# Covering the exposed strands of an ImmA/IrrE peptidase

This site on an ImmA/IrrE family metallo-endopeptidase from Bacillota mixes aromatic and aliphatic side chains with lysines, arginines and acids. A helical binder of 69 residues has to shelter the oily groups from water without leaving charged ones buried and unpaired. Every structure and every statement about binding here comes from computation, not experiment.

Target: MLVSLLSNEINEQDYLVEHNAKIIYKKLPKRIYGFVFRYRNICLIVINWNISKEKKKKTLLHEFAHIELSHLDKQKQLLEFSIENIEDEADRYIKFIID

Starting binder: QSEEEKERELYEKMVESLERAKITSADEVADFMVNVPSELPDEVFDEDVSELERLRRIAEAVERKAAQQ

Predicted complex (target, then binder):
Amino acid sequence: MLVSLLSNEINEQDYLVEHNAKIIYKKLPKRIYGFVFRYRNICLIVINWNISKEKKKKTLLHEFAHIELSHLDKQKQLLEFSIENIEDEADRYIKFIID
Amino acid sequence: QSEEEKERELYEKMVESLERAKITSADEVADFMVNVPSELPDEVFDEDVSELERLRRIAEAVERKAAQQ
Repeated sequence: MLVSLLSNEINEQDYLVEHNAKIIYKKLPKRIYGFVFRYRNICLIVINWNISKEKKKKTLLHEFAHIELSHLDKQKQLLEFSIENIEDEADRYIKFIID
Repeated sequence: QSEEEKERELYEKMVESLERAKITSADEVADFMVNVPSELPDEVFDEDVSELERLRRIAEAVERKAAQQ
């Protein structure tokens, strides 16, 4: 659960194992901070190599939120992008959990 | 046809394109997919582009790119 990660009840690796997820750092166009793609039963999280460490962490949290929302909505398909200056439902979900 | 059904069909078409090109391991899929955004015009990722239209453009790019393999 994302709330457990944010409260430090589990660590990042525990969350990745729980959701069968893998983080990959690769060069992406500047405006694209990352994306998550579920291929078969594996969640592939790609984080843009060329963004700051702080943006990498925020982007990773954003993609985790998309994975979690996909489970809450019982969706098997998942392809979501983190794009500069664009907020989506994952950002709103994170705000809801933190508040 | 609902928007959710259209999205599922586009997603499945994208997966079929990868499998047809024998791009099936996690590393292969990741290496393939990272190059897809750079092969699309920037406007595909603009805020006013709907999720469905973005997915359509991505699926088309995946199909084209996979066919070049």

Each mutant is made from the incumbent, the best design so far, and compared with it. Residues belong to the binder unless assigned to the target.

## Mutant 1

Isoleucine goes in place of Tyr11 and Glu12, and leucine in place of Phe45. Tyr11 lies against target Phe37, Gln77 and Leu78, Phe45 against target Ile32, Phe81 and Ile83, and Glu12 has no steady partner.

Predicted affinity is far lower, and no reliable complex emerges. Losing both aromatic rings may be the cause, but the changes cannot be separated.

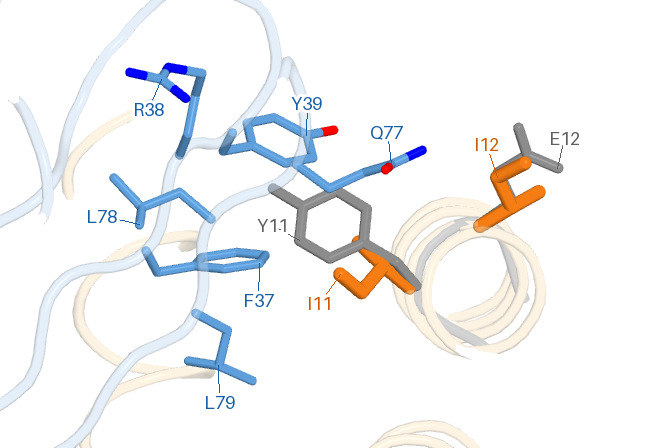
Isoleucines at 11 and 12 near target Phe37, Gln77 and Leu78, with old side chains gray, new ones orange and target residues blue. Each close-up shows one of several predicted models, with close polar atoms joined by dashes; the discussion ignores those that don't recur across predictions.

## Mutant 2

The change is isoleucine in place of Leu18, which rests on target Phe37 and Tyr39 from helix 1.

The prediction is essentially level, and the incumbent stays. Ile18 touches the same rings, suggesting that either branching pattern suits this patch.

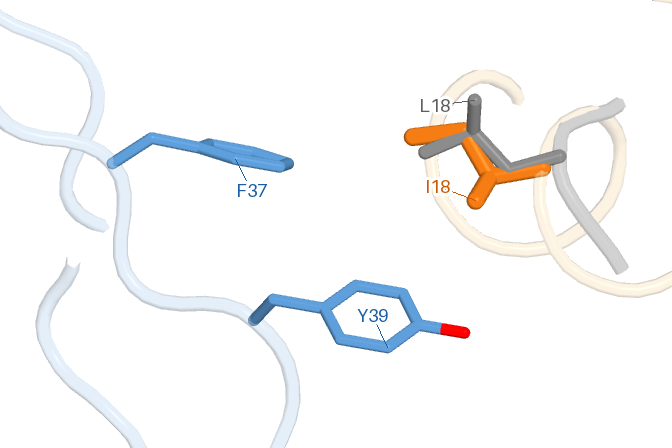
Isoleucine in place of Leu18, beside target Phe37 and Tyr39.

## Mutant 3

Threonine goes in place of Val29 and Ala30, and tyrosine in place of Phe45. Val29 meets target Phe37, Tyr39 and Leu44, Ala30 grazes target Ile24 and Leu44, and Phe45 occupies its nonpolar patch.

This is a much poorer predicted binder, with no dependable placement. Each change brings a hydroxyl to an oily surface, where shedding water is probably costly.

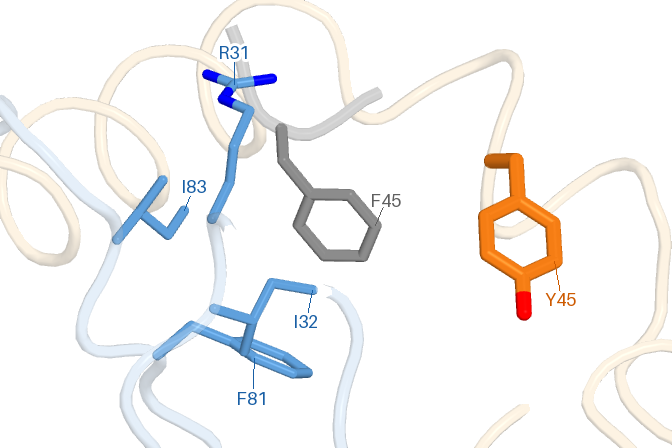
Tyrosine in place of Phe45, with target Ile32, Phe81 and Ile83.

## Mutant 4

Helix 3 takes phenylalanine in place of Arg54, which only brushes target Ile83.

The mutant comes out far behind in the prediction. Phe54 reaches target Leu28, Pro29 and Ile32, but the binder moves, separating Met14 from target Leu79 and Val29 from target Phe37. The ring appears to gain its contacts at the expense of the wider fit.

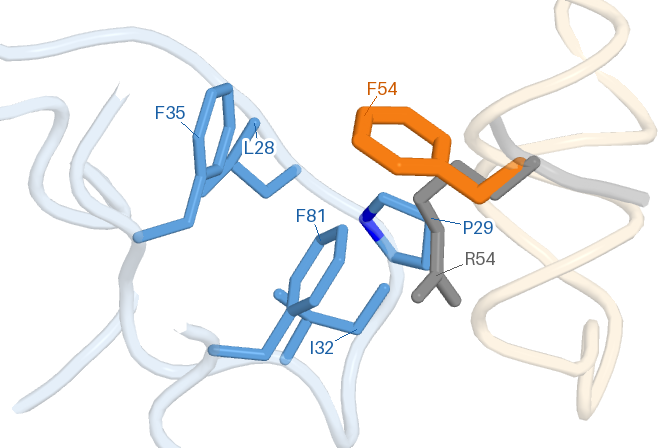
Phenylalanine in place of Arg54, near target Leu28, Pro29 and Ile32.

## Mutant 5

Isoleucine goes in place of Ala26 and Ala30, glutamine in place of Asp31, and leucine in place of Arg54. Both alanines graze target Leu44, Asp31 forms a salt bridge with target Lys26, and Arg54 skims target Ile83.

The set is computed to be strongly unfavorable. The new aliphatic side chains all find nonpolar partners, but Gln31 has no steady contact, Leu18 leaves target Phe37 and Tyr39, and Glu19 loses target Arg40. Added bulk may pry helix 1 away.

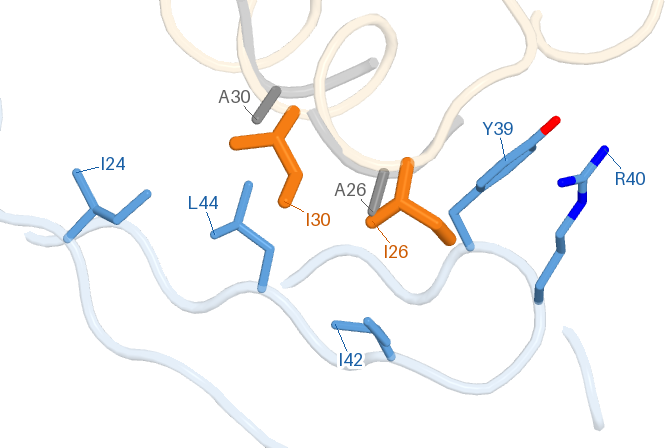
Isoleucines at 26 and 30, near target Ile24, Tyr39, Ile42 and Leu44.

## Mutant 6

The changes are lysine in place of Glu7, aspartate in place of Glu19, and threonine in place of Ser38. Glu7 has no steady partner, Glu19 pairs with target Arg40, and Ser38 touches target Pro29.

Predicted affinity is higher, and this mutant becomes the incumbent. Asp19 keeps the salt bridge and adds a hydrogen bond to target Tyr39, which Thr24 now also touches. Lys7 has no steady partner here, and Thr38 only skims the proline. The shorter acid may fit better, though its contribution is not isolated.

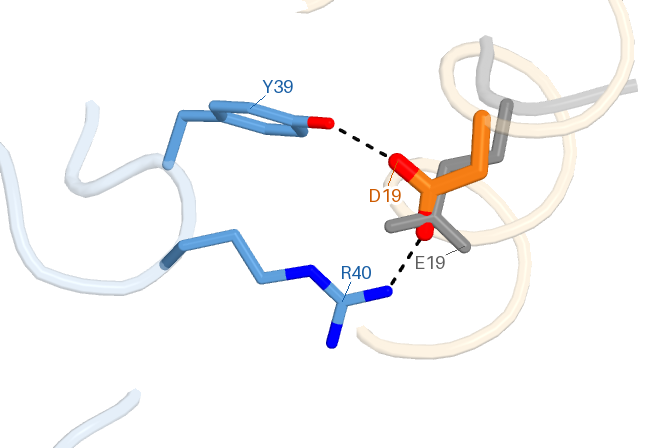
Aspartate in place of Glu19, with target Tyr39 and Arg40.

## Mutant 7

This mutant has histidine in place of Tyr11, serine in place of Asp46, glycine in place of Glu47, and asparagine in place of Leu55. Besides its nonpolar contacts, Tyr11 hydrogen-bonds to the target's Arg38 backbone. Asp46 pairs with target Arg31, Glu47 touches target Ile86, and Leu55 grazes target Leu79.

It is a better predicted binder, and all four changes carry forward. His11 retains the tyrosine's partners and adds a hydrogen bond to the target's Leu78 backbone, while the other new residues make only glancing contact. A ring with two polar nitrogens plausibly suits exposed backbone, but the credit belongs to the set.

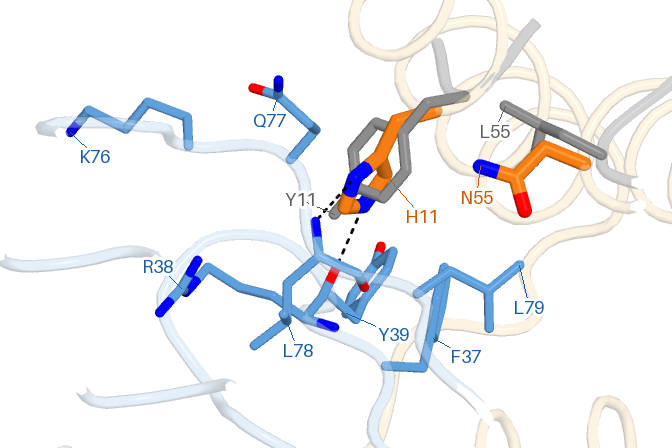
Histidine at 11 and asparagine at 55, with target Phe37, Arg38, Leu78 and Leu79.

## Mutant 8

Serine goes in place of Glu4, alanine in place of Thr24, threonine in place of Val34, and tyrosine in place of Arg54. Glu4 hydrogen-bonds to target Gln75, Thr24 touches target Tyr39, Val34 meets target Lys26, Phe35 and Val46, and Arg54 skims target Phe81 and Ile83.

The combination comes out behind in the prediction and is dropped. Ser4 and Ala24 lose those partners, and Thr34 trades its packing for a backbone hydrogen bond to target Lys26. Tyr54 reaches target Pro29 and Ile32 as the binder moves, echoing Phe54 and suggesting that a ring here disturbs the fit.

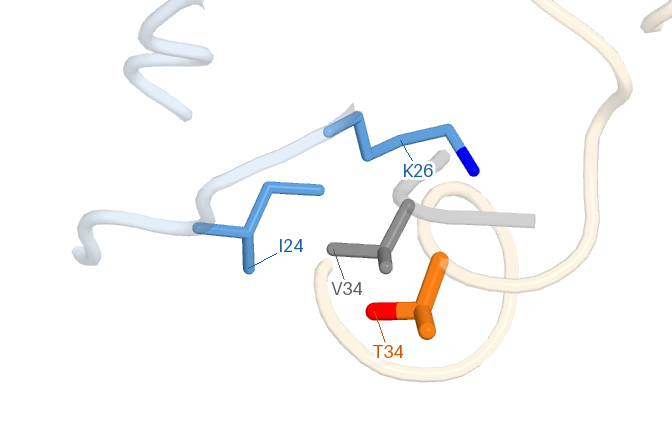
Threonine in place of Val34, beside target Ile24 and Lys26.

## Mutant 9

The loop after helix 2 takes tryptophan in place of Asp42, which holds target Arg31 by a salt bridge and a backbone hydrogen bond.

Predicted affinity is much lower. Trp42 lies against target Ile32 instead, and the binder repositions, parting Thr24 from target Tyr39 and Pro37 from target Ile32. The indole cannot replace the charge pairing and probably crowds the target's loop.

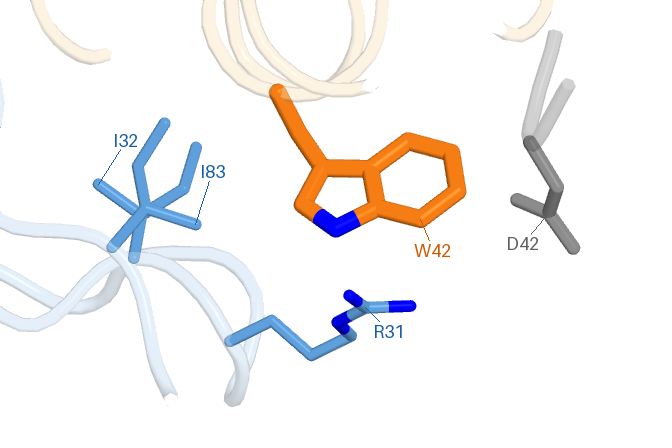
Tryptophan in place of Asp42, near target Arg31 and Ile32.

## Mutant 10

Glutamine goes in place of Ala30, serine in place of Asp31, and tyrosine in place of Phe45. The old residues respectively graze target Ile24 and Leu44, pair with target Lys26, and cover target Ile32, Phe81 and Ile83.

The prediction puts this mutant far behind, without a trustworthy complex. Polar groups on oily surfaces and a lost charge pair are both plausible causes.

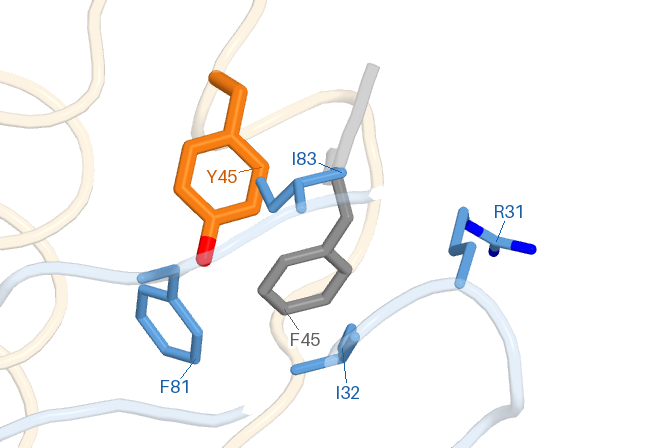
Tyrosine in place of Phe45, among target Arg31, Ile32, Phe81 and Ile83.

## Mutant 11

The changes are alanine in place of Leu18, aspartate in place of Ala30, phenylalanine in place of Met33, and leucine in place of Phe45. Leu18 and Met33 both touch target Phe37, Ala30 sits near target Ile24, and Phe45 meets target Ile32, Phe81 and Ile83.

Together they are computed to be highly unfavorable, and the binder finds no convincing position. Reshaping several nonpolar contacts while adding a charge beside them is probably too disruptive.

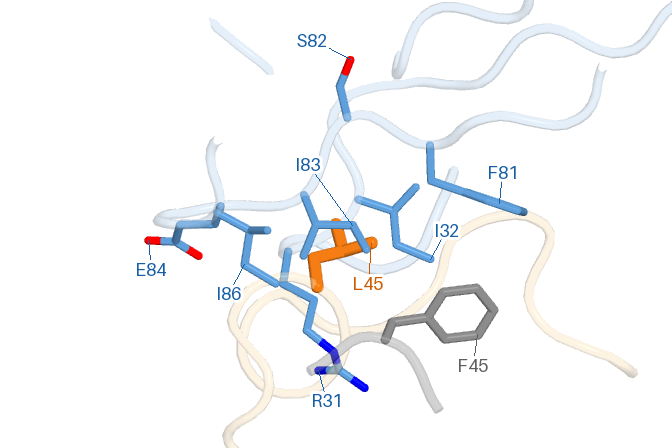
Leucine in place of Phe45, with target Ile32, Phe81 and Ile83.

## Mutant 12

Helix 2 takes leucine in place of Pro37, which touches target Pro29 and Ile32.

This change is computed to be favorable and joins the incumbent. Leu37 settles against target Phe35 and Phe81, although Val34 loses target Val46. The longer side chain likely covers those rings better, and restoring a backbone amide hydrogen may steady the helix.

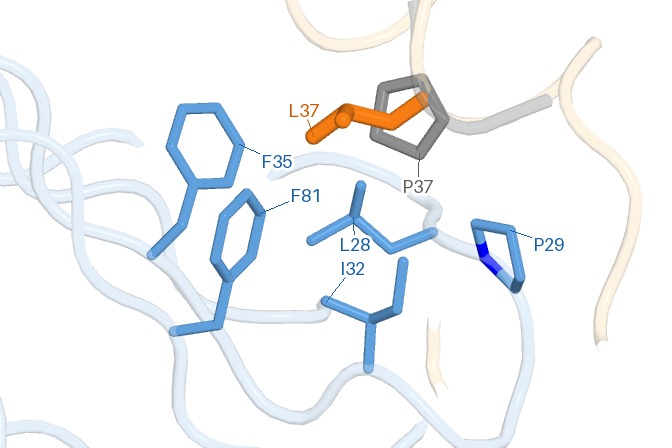
Leucine in place of Pro37, with target Pro29, Ile32, Phe35 and Phe81.

## Mutant 13

Glycine goes in place of Arg8, glutamate in place of Asp27, and isoleucine in place of Ala30. Arg8 contacts target Gln75 and Gln77, Asp27 pairs with target Lys22, and Ala30 touches target Ile24.

Predicted affinity hardly moves, so the incumbent stands. Ile30 extends to target Lys26, Leu44 and Val46, while the polar bonds at 8 and 27 disappear. Gains and losses may cancel.

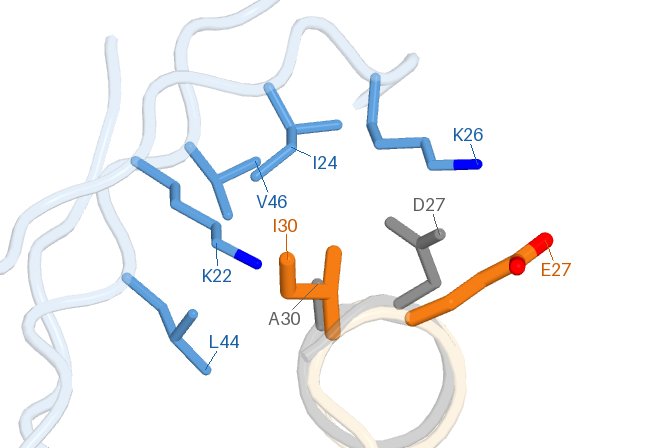
Isoleucine at 30 and glutamate at 27, near target Lys22, Ile24, Leu44 and Val46.

## Mutant 14

The change is asparagine in place of Ala26, which lightly touches target Lys22, Ile24 and Leu44.

The prediction is about even, and alanine stays. Asn26 meets target Ile42 and Leu44, and Asp27 switches from target Lys22 to Lys26. An amide probably gains little from oily neighbors.

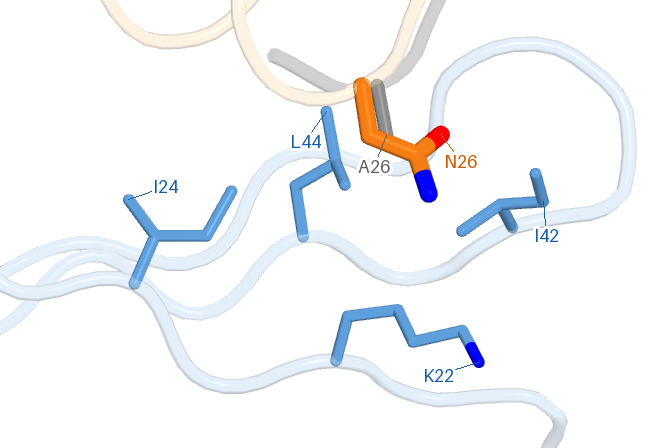
Asparagine in place of Ala26, near target Lys22, Ile42 and Leu44.

## Mutant 15

Glutamate returns in place of Gly47, a loop residue that grazes target Ile86.

The reversion is computed to be neutral and is not kept. Glu47 regains fuller contact with that isoleucine, which apparently matters little.

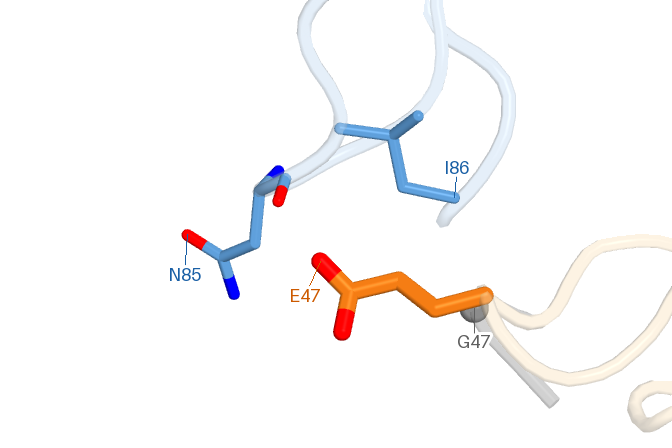
Glutamate in place of Gly47, beside target Asn85 and Ile86.

## Mutant 16

Arginine goes in place of Lys7, which in the incumbent now forms a salt bridge with target Glu80.

Predicted affinity is much the same, and lysine remains. Arg7 makes the same bridge, so either cation seems to serve.

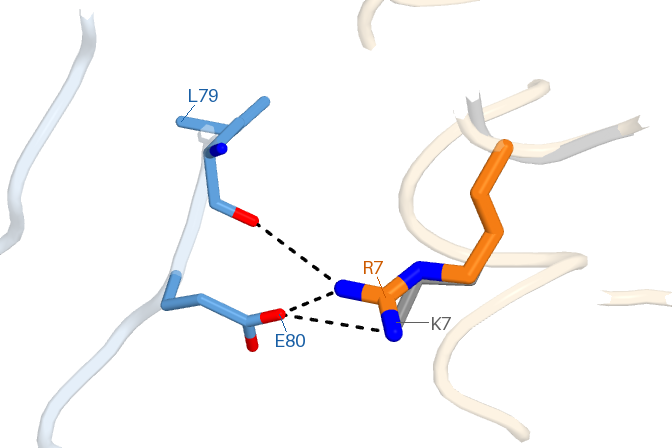
Arginine in place of Lys7, with target Leu79 and Glu80.

## Mutant 17

The changes are phenylalanine in place of His11, isoleucine in place of Asp19, and tyrosine in place of Val34. His11 bonds to the target's backbone at Arg38 and Leu78, Asp19 engages target Tyr39 and Arg40, and Val34 touches target Lys26, Leu28 and Phe35.

This is a far poorer predicted binder. Phe11 and Ile19 retain nonpolar contact but lose their polar bonds, Tyr34 lies along target residues 26 to 28, and Met33 leaves target Phe37. Unsatisfied polar groups on the target may explain part of the loss.

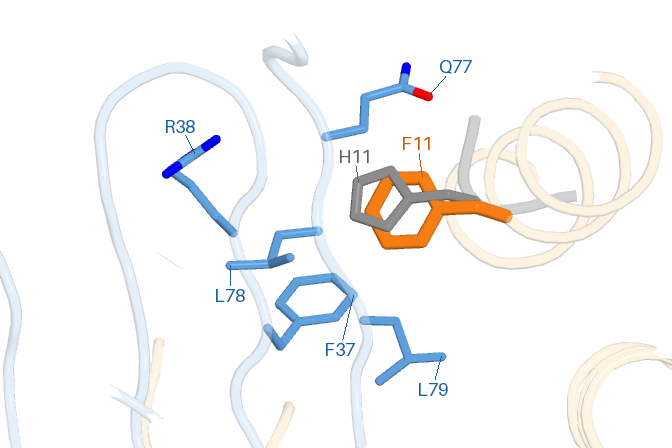
Phenylalanine in place of His11, with target Phe37, Arg38 and Leu78.

## What this target wants

The best design is mutant 12, a far better predicted binder than the start. It carries Lys7, His11, Asp19, Leu37, Thr38, Ser46, Gly47 and Asn55.

Final binder: QSEEEKKRELHEKMVESLDRAKITSADEVADFMVNVLTELPDEVFSGDVSELERNRRIAEAVERKAAQQ

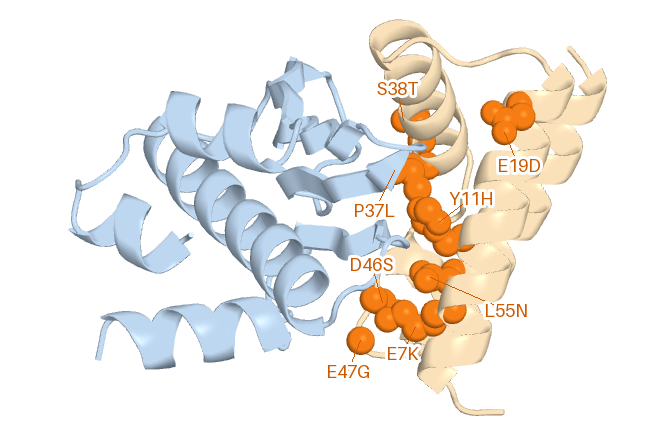
The final complex, with the target pale blue, the binder pale orange and side chains differing from the start as orange spheres.

The predictions favor moderately sized nonpolar side chains over the target's aromatic rings. Leucine or isoleucine at 18, with Val29, covers target Phe37 and Tyr39, while Met33, Val34 and Leu37 meet target Phe35. Leu37, the only improvement isolated as a single change, shares target Phe81 with Phe45 and Ile58. Every mutant that replaces Phe45 loses a reliable modelled complex, though each has other changes too.

Around that core, the predictions favor polar partners: a hydrogen-bonding ring at 11 for the target's backbone, aspartate at 19 for target Tyr39 and Arg40, and acids at 31 and 42 near target Lys26 and Arg31. Either lysine or arginine at 7 pairs with target Glu80, and positions 26 and 47 have some latitude.

They disfavor an aromatic ring at 54 and tryptophan at 42, both of which accompany a displaced binder. On the weaker evidence of combined changes, they also argue against polar groups at 29, 30 and 34, and against exchanging the polar bonds at 11 and 19 for hydrocarbon.